# Side-chain preferences at a nanobody interface with a CRM domain

The target is a CRM domain-containing protein from Pseudomonadota, or possibly one domain of it: MDTSFRQSLKAQAHHLKPVVLLGAKGLTEAVIAETNIALLAHELIKVKINGAEKEDRILMANELCQQLKAELVQLIGNTAIVYRKNEEQ

The starting binder is a nanobody (VHH): QVQLQESGGGLVEAGGSLRLSCLGSGLISSLSIAGWFRQAPGKEREFVASILTSNGGTNYADSVKGRFTISRDNAKNTVYLQMSSLKPEDTAVYYCAGLLGRRATVWGQGTQVTVSS

In silico complex, binder last:
């Protein structure tokens, strides 16, 4: 991902509210499926990751994104900014 | 239960290459994702690369894309980080890590990589 595009996505994401919550059960299949639906609808979303250490949150966010072939734009505190371009085919 | 141990760190000149290994004492396939973090003196630990157990999908920090390659060999129970075009900025302690049960991180003890000019 190009640096200027990443910065534009960060700016766009600033006003978004989280649409997916990753809770105490961790990165479940239900969370992955919910995130896929959200990305199909919005392309750019926030995922809130509760109750984990910083590095746990990084690995969870990376697993989520790699499963969904999505880009992890930024992880700030408990909030992951996730992007996947919708290829209409 | 999985324990991780890194090896392959050392001193290397800028522009050089180095391969880090992360050997598991239990099956590394029990980790849903494995990866590498690094920590330079006076800085926070940062993500370097990850590899997904289910499909082998990879991700890299922007600072290492095109220079580092993460891979795994299940027969050897090992995750690798191939580093090339090394820069002094890559100097750090490198840690192997992974998610067990998609909730808890397992860590290695770290291996020092020093890149001299």
């Amino acid at each position: 991902m190009d640096t200027s595009f990443r910065q534009s996505l960060k700016a766009q994401a600033h006003h978004l509210k989280p649409v997916v919550l990753l809770g105490a059960k961790g990165l479940t299949e239900a969370v992955i499926a919910e995130t896929n639906i959200a990305l199909l609808a919005h392309e750019l979303i926030k995922v809130k990751i509760n109750g984990a250490e910083k590095e746990d949150r990084i690995l969870m966010a990376n697993e989520l994104c790699q499963q969904l072939k999505a880009e992890l734009v930024q992880l700030i505190g408990n909030t992951a900014i996730v992007y996947r371009k919708n290829e209409e085919q | 239960q999985v324990q991780l141990q890194e090896s392959g760190g050392g001193l290397v000149e800028a522009g050089g290459s180095l391969r880090l290994s992360c050997l598991g004492s239990g099956l590394i396939s029990s980790l849903s994702i494995a990866g590498w973090f690094r920590q330079a003196p006076g800085k926070e630990r940062e993500f370097v690369a990850s590899i997904l157990t289910s499909n082998g999908g990879t991700n890299y920090a922007d600072s290492v894309k095109g220079r580092f390659t993460i891979s795994r060999d299940n027969a050897k129970n090992t995750v690798y980080l191939q580093m090339s075009s090394l820069k002094p900025e890559d100097t750090a302690v490198y840690y192997c890590a992974g998610l067990l049960g998609r909730r808890a991180t397992v860590w290695g003890q770290g291996t020092q990589v020093t890149v001299s000019s």

The site centres on a helical stretch of the target, where the nonpolar Ile58, Leu59 and Met60 lie among the acidic Glu55, Asp56 and Glu63 and the amides Asn62, Gln66 and Gln67. The nanobody meets this stretch with its framework and all three complementarity-determining regions (CDRs), and CDR3 also reaches a target loop around Leu27. Numbering is sequential along each chain and follows no antibody scheme.

All complexes described here are computer models, and the binding outcomes are predicted from them rather than measured. Each variant adds a mutation to the parent sequence, the best design so far, and is compared with that parent.

## CDR3 and CDR1 along the acidic surface

The A104H mutation replaces a CDR3 alanine that only grazes the target's Asp56. The variant is predicted to bind more tightly and becomes the parent sequence. The histidine makes equally marginal contact with Asp56, so the contacts do not explain the gain.

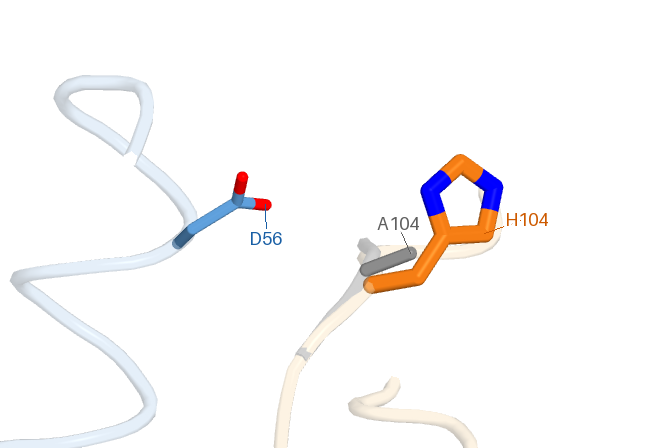
The A104H mutation beside target Asp56, with the old side chain in gray, the new one in orange and the target in blue. Each close-up shows one of several predicted models, with close polar atoms joined by dashes; the discussion ignores those that don't recur across predictions.

Also in CDR3, R102Q alters an arginine that forms salt bridges with target Glu29 and Glu63, lies against Leu27 and shares a backbone hydrogen bond with it. A much weaker binder is expected, and the parent is kept. Glutamine preserves the backbone bond and touches target Leu27 and Thr28, but the salt bridges disappear, as does the backbone bond from binder Thr105 to target Asp56. These losses may together outweigh new contacts made by the binder's Arg103.

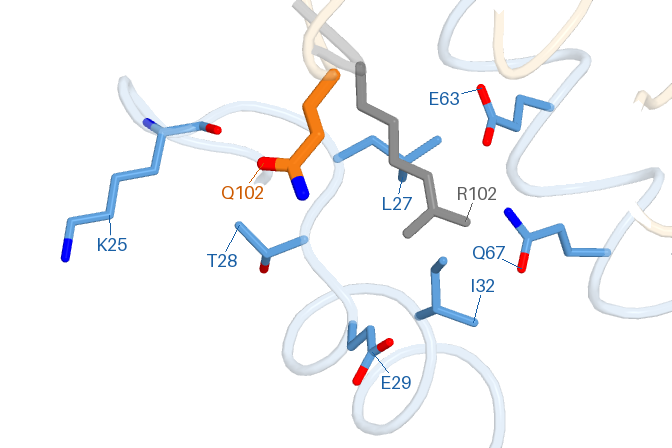
R102Q among target residues including Leu27, Thr28, Glu29 and Glu63.

In CDR1, Ile33 rests against target Leu59, Asn62 and Glu63, and I33T makes it smaller and polar. Predicted binding is essentially unchanged, so the mutation is not adopted. Threonine exchanges that packing for a hydrogen bond to Glu63, while CDR2 rearranges its bonds to target Gln66. The gains and losses plausibly cancel.

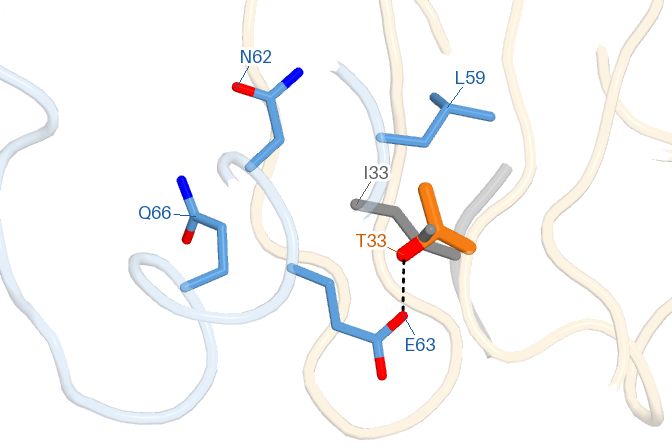
I33T with target Leu59, Asn62, Glu63 and Gln66.

L99H puts a polar ring in place of the CDR3 leucine that covers target Leu59 and Met60. This variant is predicted to bind far more weakly and is set aside. Histidine still reaches both residues and adds a hydrogen bond to target Glu63, but binder Arg102 loses its backbone bond to target Leu27 and its salt bridge to Glu29. The nonpolar patch probably suits leucine better, and the new bond seems not to repay the disturbance to CDR3.

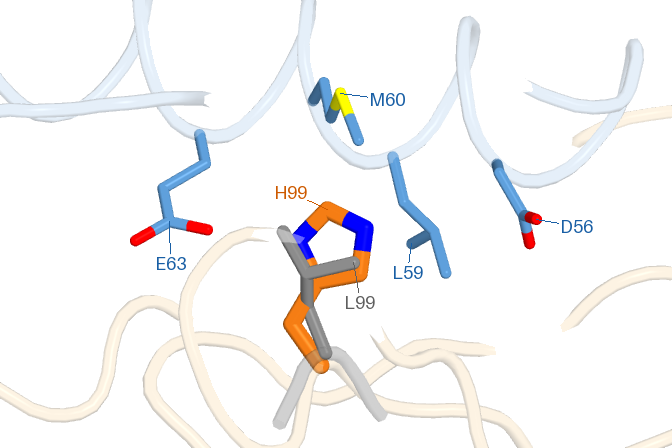
L99H with target Asp56, Leu59, Met60 and Glu63.

Ser32 of CDR1 hydrogen-bonds to target Glu63, and S32A removes its hydroxyl. The result is expected to be a much weaker binder and is not kept. Alanine scarcely reaches Glu63, and binder Arg102 also loses its salt bridges. The serine may therefore both bind the carboxylate and help organize the residues around it.

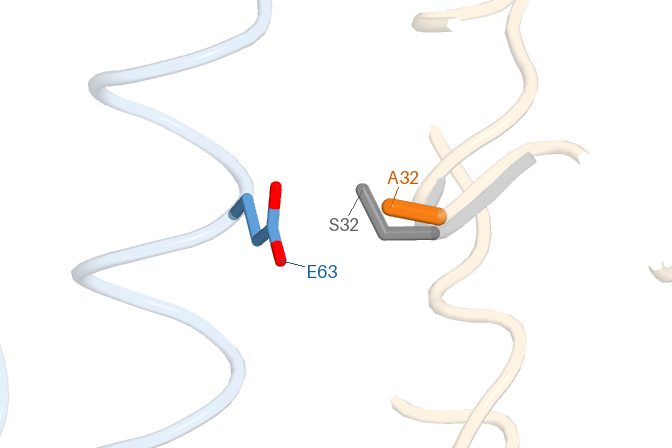
S32A beside target Glu63.

S32T changes the same Glu63-bonded serine by adding a methyl group. Weaker binding is predicted, though the loss is smaller than with alanine, and serine stays. Threonine retains the hydrogen bond to the target. Together, the two variants suggest that the hydroxyl matters and that a branch beside it fits less comfortably.

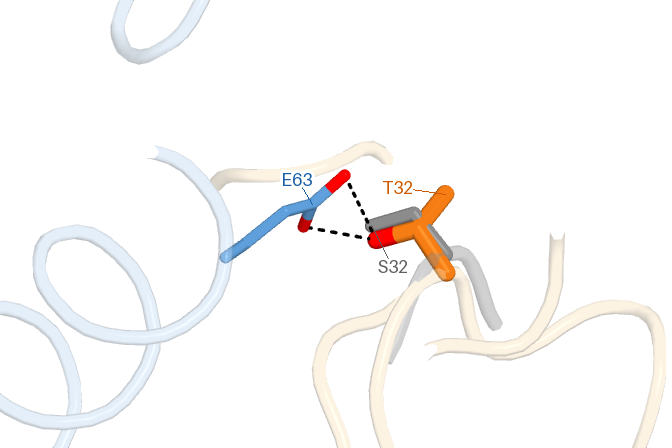
S32T beside target Glu63.

## CDR2 and CDR3 at opposite ends of the helical stretch

In CDR2, L52F substitutes an aromatic ring for the leucine lying across target Glu63, Gln66 and Gln67. The variant is predicted to bind much more weakly and is discarded. Phenylalanine touches the same residues, but the binder's Ser50 and Gly57 lose their hydrogen bonds to Gln66, and framework Phe47 leaves target Asn62. The larger ring probably finds room at its neighbours' expense.

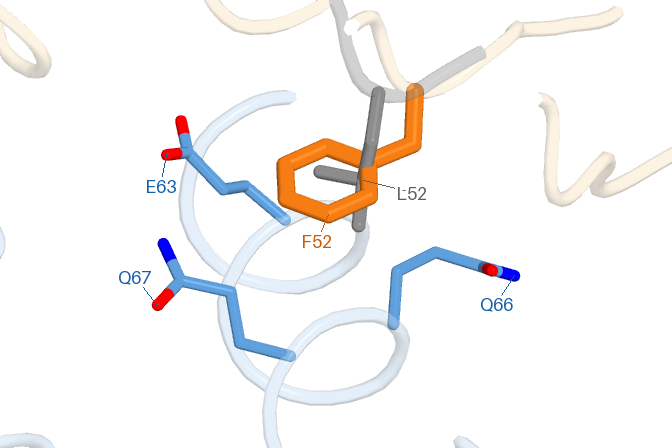
L52F against target Glu63, Gln66 and Gln67.

T105S removes a methyl group from a CDR3 threonine that touches target Leu59 and hydrogen-bonds to Asp56 through both backbone and side chain. This variant is expected to be a stronger binder and becomes the parent sequence. Serine keeps these interactions and also fits against Asp56. Elsewhere, framework Arg45 gains a salt bridge to target Glu55, and the binder's Ile33 and Phe37 shift their packing. The smaller residue may let the nanobody settle differently on the helix.

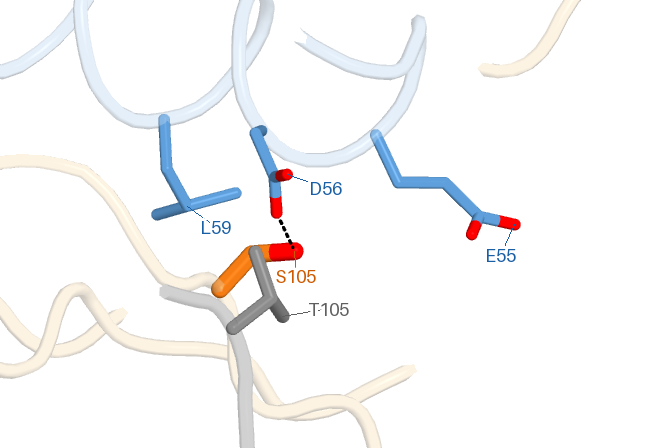
T105S with target Glu55, Asp56 and Leu59.

## The Leu27 loop and the Gln66 contacts

In the model of this parent, binder Arg102 lies along target Gly26, Leu27 and Thr28, with its backbone bond to Leu27 but without salt bridges. R102G removes the side chain altogether. The variant is predicted to bind more weakly and is dropped. Only the backbone bond survives, and binder Arg103 loses contact with target Met60. Lost packing and a more flexible loop are both plausible causes.

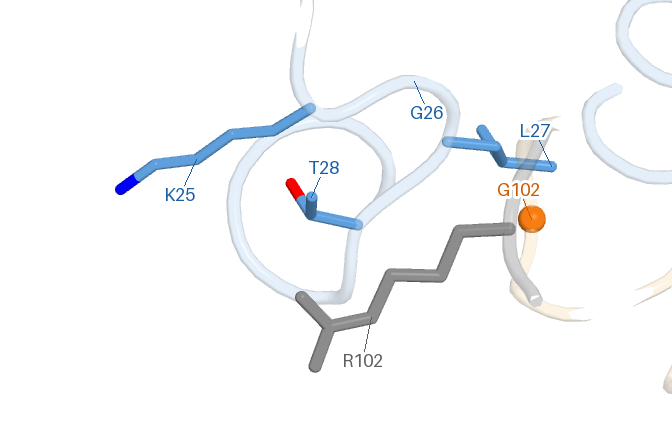
R102G beside target Lys25, Gly26, Leu27 and Thr28.

R102L replaces that same loop-contacting arginine with an uncharged, aliphatic residue. Binding is predicted to be about the same, and the parent is retained. Leucine keeps the backbone bond and rests on target Gly26 and Leu27, while binder Arg103 gains a hydrogen bond to the backbone of target Asn50. In this parent, positive charge at position 102 appears dispensable.

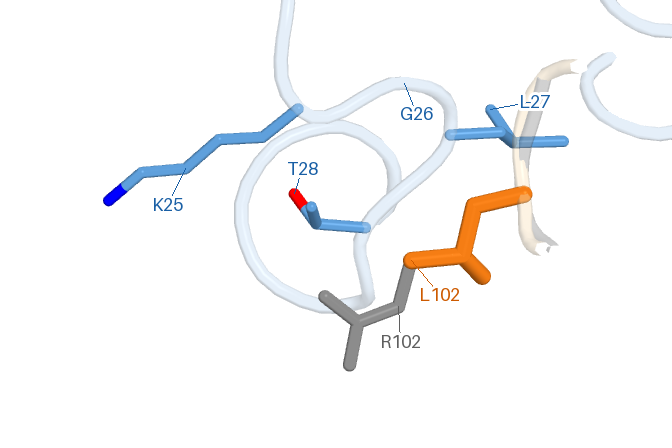
R102L along the target segment from Lys25 to Thr28.

S50A deletes the CDR2 hydroxyl that hydrogen-bonds to target Gln66. A far weaker binder is expected, so serine remains. Alanine has no consistent contact with the target, the salt bridge from binder Arg45 to target Glu55 is lost, and packing along the helix shifts. The serine's bond may help set the position of the whole binding face.

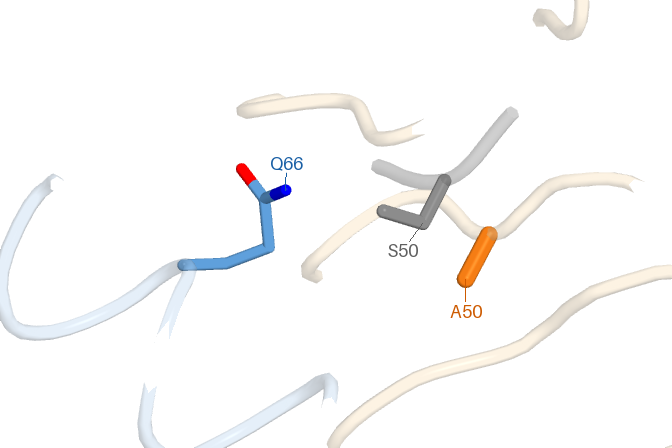
S50A beside target Gln66.

Back in CDR3, R102I introduces isoleucine where arginine runs along target Gly26 to Thr28 and bonds to the Leu27 backbone. This variant is predicted to bind much more weakly and is not carried forward. Isoleucine only brushes target Lys25, Gly26 and Met60, and both the backbone bond and the binder's Arg45 salt bridge are gone. Since its isomer leucine is tolerated, branching next to the main chain probably hinders the approach to the target loop.

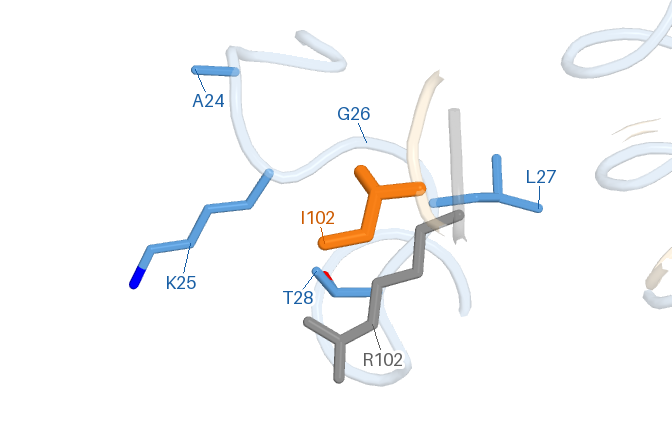
R102I along the target segment from Ala24 to Thr28.

## Packing on the helix from Leu59 to Gln67

Ala97, at the base of CDR3, touches target Leu59, and A97I enlarges it. Much weaker binding is predicted, and alanine is kept. Isoleucine gains no new partner, while the binder's Ile33 and Phe37 shift and Arg45 loses its salt bridge. The space over Leu59 appears too tight for the extra bulk.

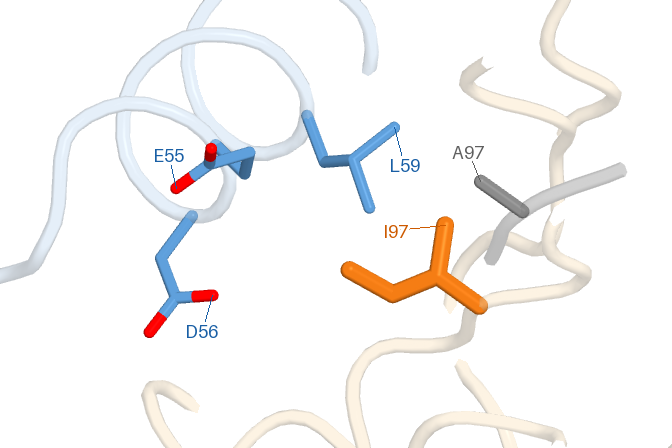
A97I with target Glu55, Asp56 and Leu59.

L52P places proline in CDR2, where the parent's leucine contacts target Gln66 and Gln67. The variant is expected to be a far weaker binder and is rejected. Proline reaches only Gln66, and the binder's Arg45 salt bridge is again lost, although Ser50 gains a backbone bond to that glutamine. Taken with phenylalanine, this suggests a position sensitive to shape, with proline's constrained backbone a possible further cost.

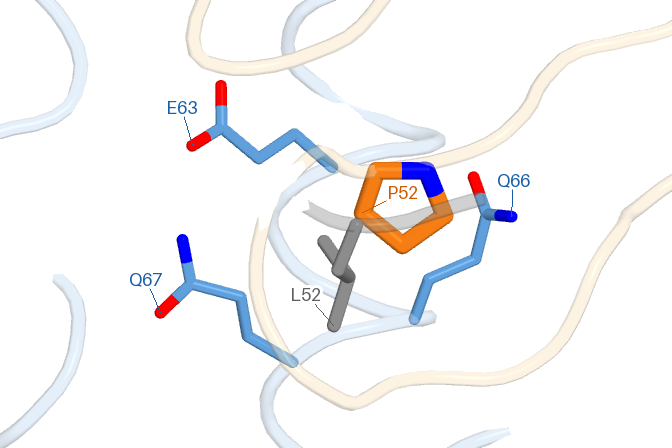
L52P against target Glu63, Gln66 and Gln67.

I33L moves the branch point of the CDR1 isoleucine, which in this parent touches target Glu63 and Gln66. The variant is predicted to bind more tightly and becomes the parent sequence. Leucine sits against target Asn62 and Glu63, binder Leu99 extends its contact to Glu63, and framework Phe37 gives up Asn62. Because the isomers match in size, a better fit of shape is the likely explanation.

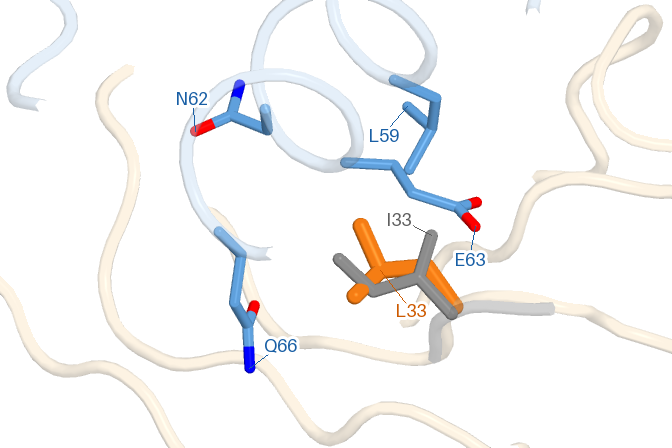
I33L with target Leu59, Asn62, Glu63 and Gln66.

## CDR3 between Leu27 and Asp56

Binder Arg102 now contacts just Leu27 of the target, through packing and the backbone bond, and R102Y gives it an aromatic side chain. A weaker binder is expected, and arginine stays. Tyrosine preserves both interactions and adds contact with target Gly26, so the contacts offer no clear cause. A rigid ring may adapt less readily to this loop.

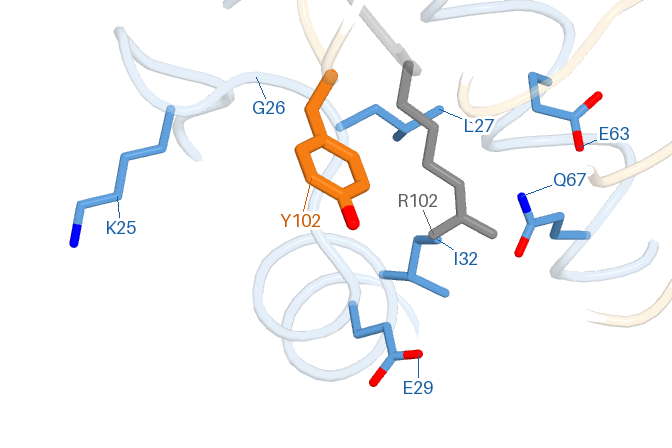
R102Y among target residues including Gly26, Leu27, Glu29 and Glu63.

H104A restores the original alanine in place of the CDR3 histidine that skims target Asp56. Predicted binding is about level with the parent's, and histidine is retained. Alanine's contact with Asp56 is just as faint. The earlier advantage of histidine may depend on the surrounding sequence, which has since changed at binder positions 33 and 105.

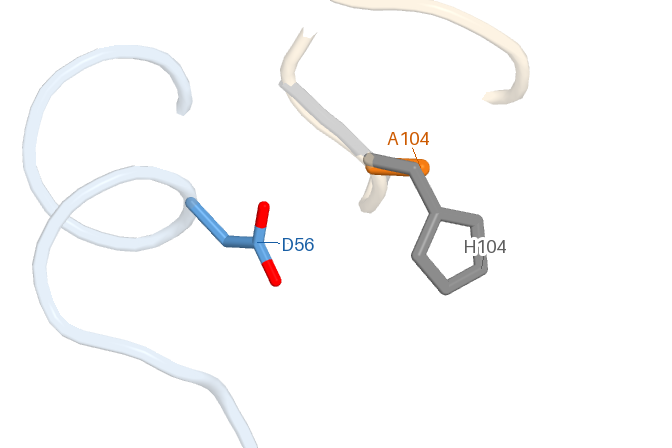
H104A beside target Asp56.

## The interface as a whole

The best design carries I33L, A104H and T105S. It is predicted to bind much more tightly than the starting nanobody, and its interface is modelled with confidence.

Its sequence is: QVQLQESGGGLVEAGGSLRLSCLGSGLISSLSLAGWFRQAPGKEREFVASILTSNGGTNYADSVKGRFTISRDNAKNTVYLQMSSLKPEDTAVYYCAGLLGRRHSVWGQGTQVTVSS

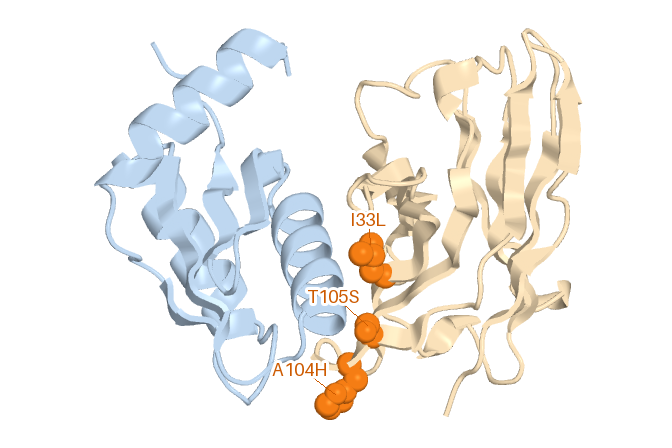
The final complex, with the target in pale blue, the binder in pale orange and the side chains changed by I33L, A104H and T105S as orange spheres.

The predictions favor a binder that places small hydroxyl side chains against the polar residues of the helix: Ser32 at target Glu63, Ser50 at target Gln66 and Ser105 at target Asp56. Around them, aliphatic residues of fitting size are preferred, with leucine at binder positions 33, 52 and 99 and alanine at 97. Framework Phe37 and Trp107 cover target Ile58 and Leu59, and framework Arg45 pairs with target Glu55, although no variant tests these positions.

At the target loop, binder position 102 fares best with arginine or leucine, both of which lie against Leu27 and allow the backbone hydrogen bond. That bond alone is insufficient, since glutamine, glycine and tyrosine keep it yet are predicted to bind more weakly. The binder's Arg103, also untested, bonds to the backbones of target Ala24 and Gly51, while position 104 accepts histidine or alanine in the final sequence.

The models argue against removing the hydroxyls at binder positions 32 and 50, branching next to the backbone at 32 or 102, adding bulk at 52 or 97, and introducing proline at 52 or histidine at 99. What they favor on this surface are mostly small adjustments of shape that leave the hydrogen bonds to the helix intact.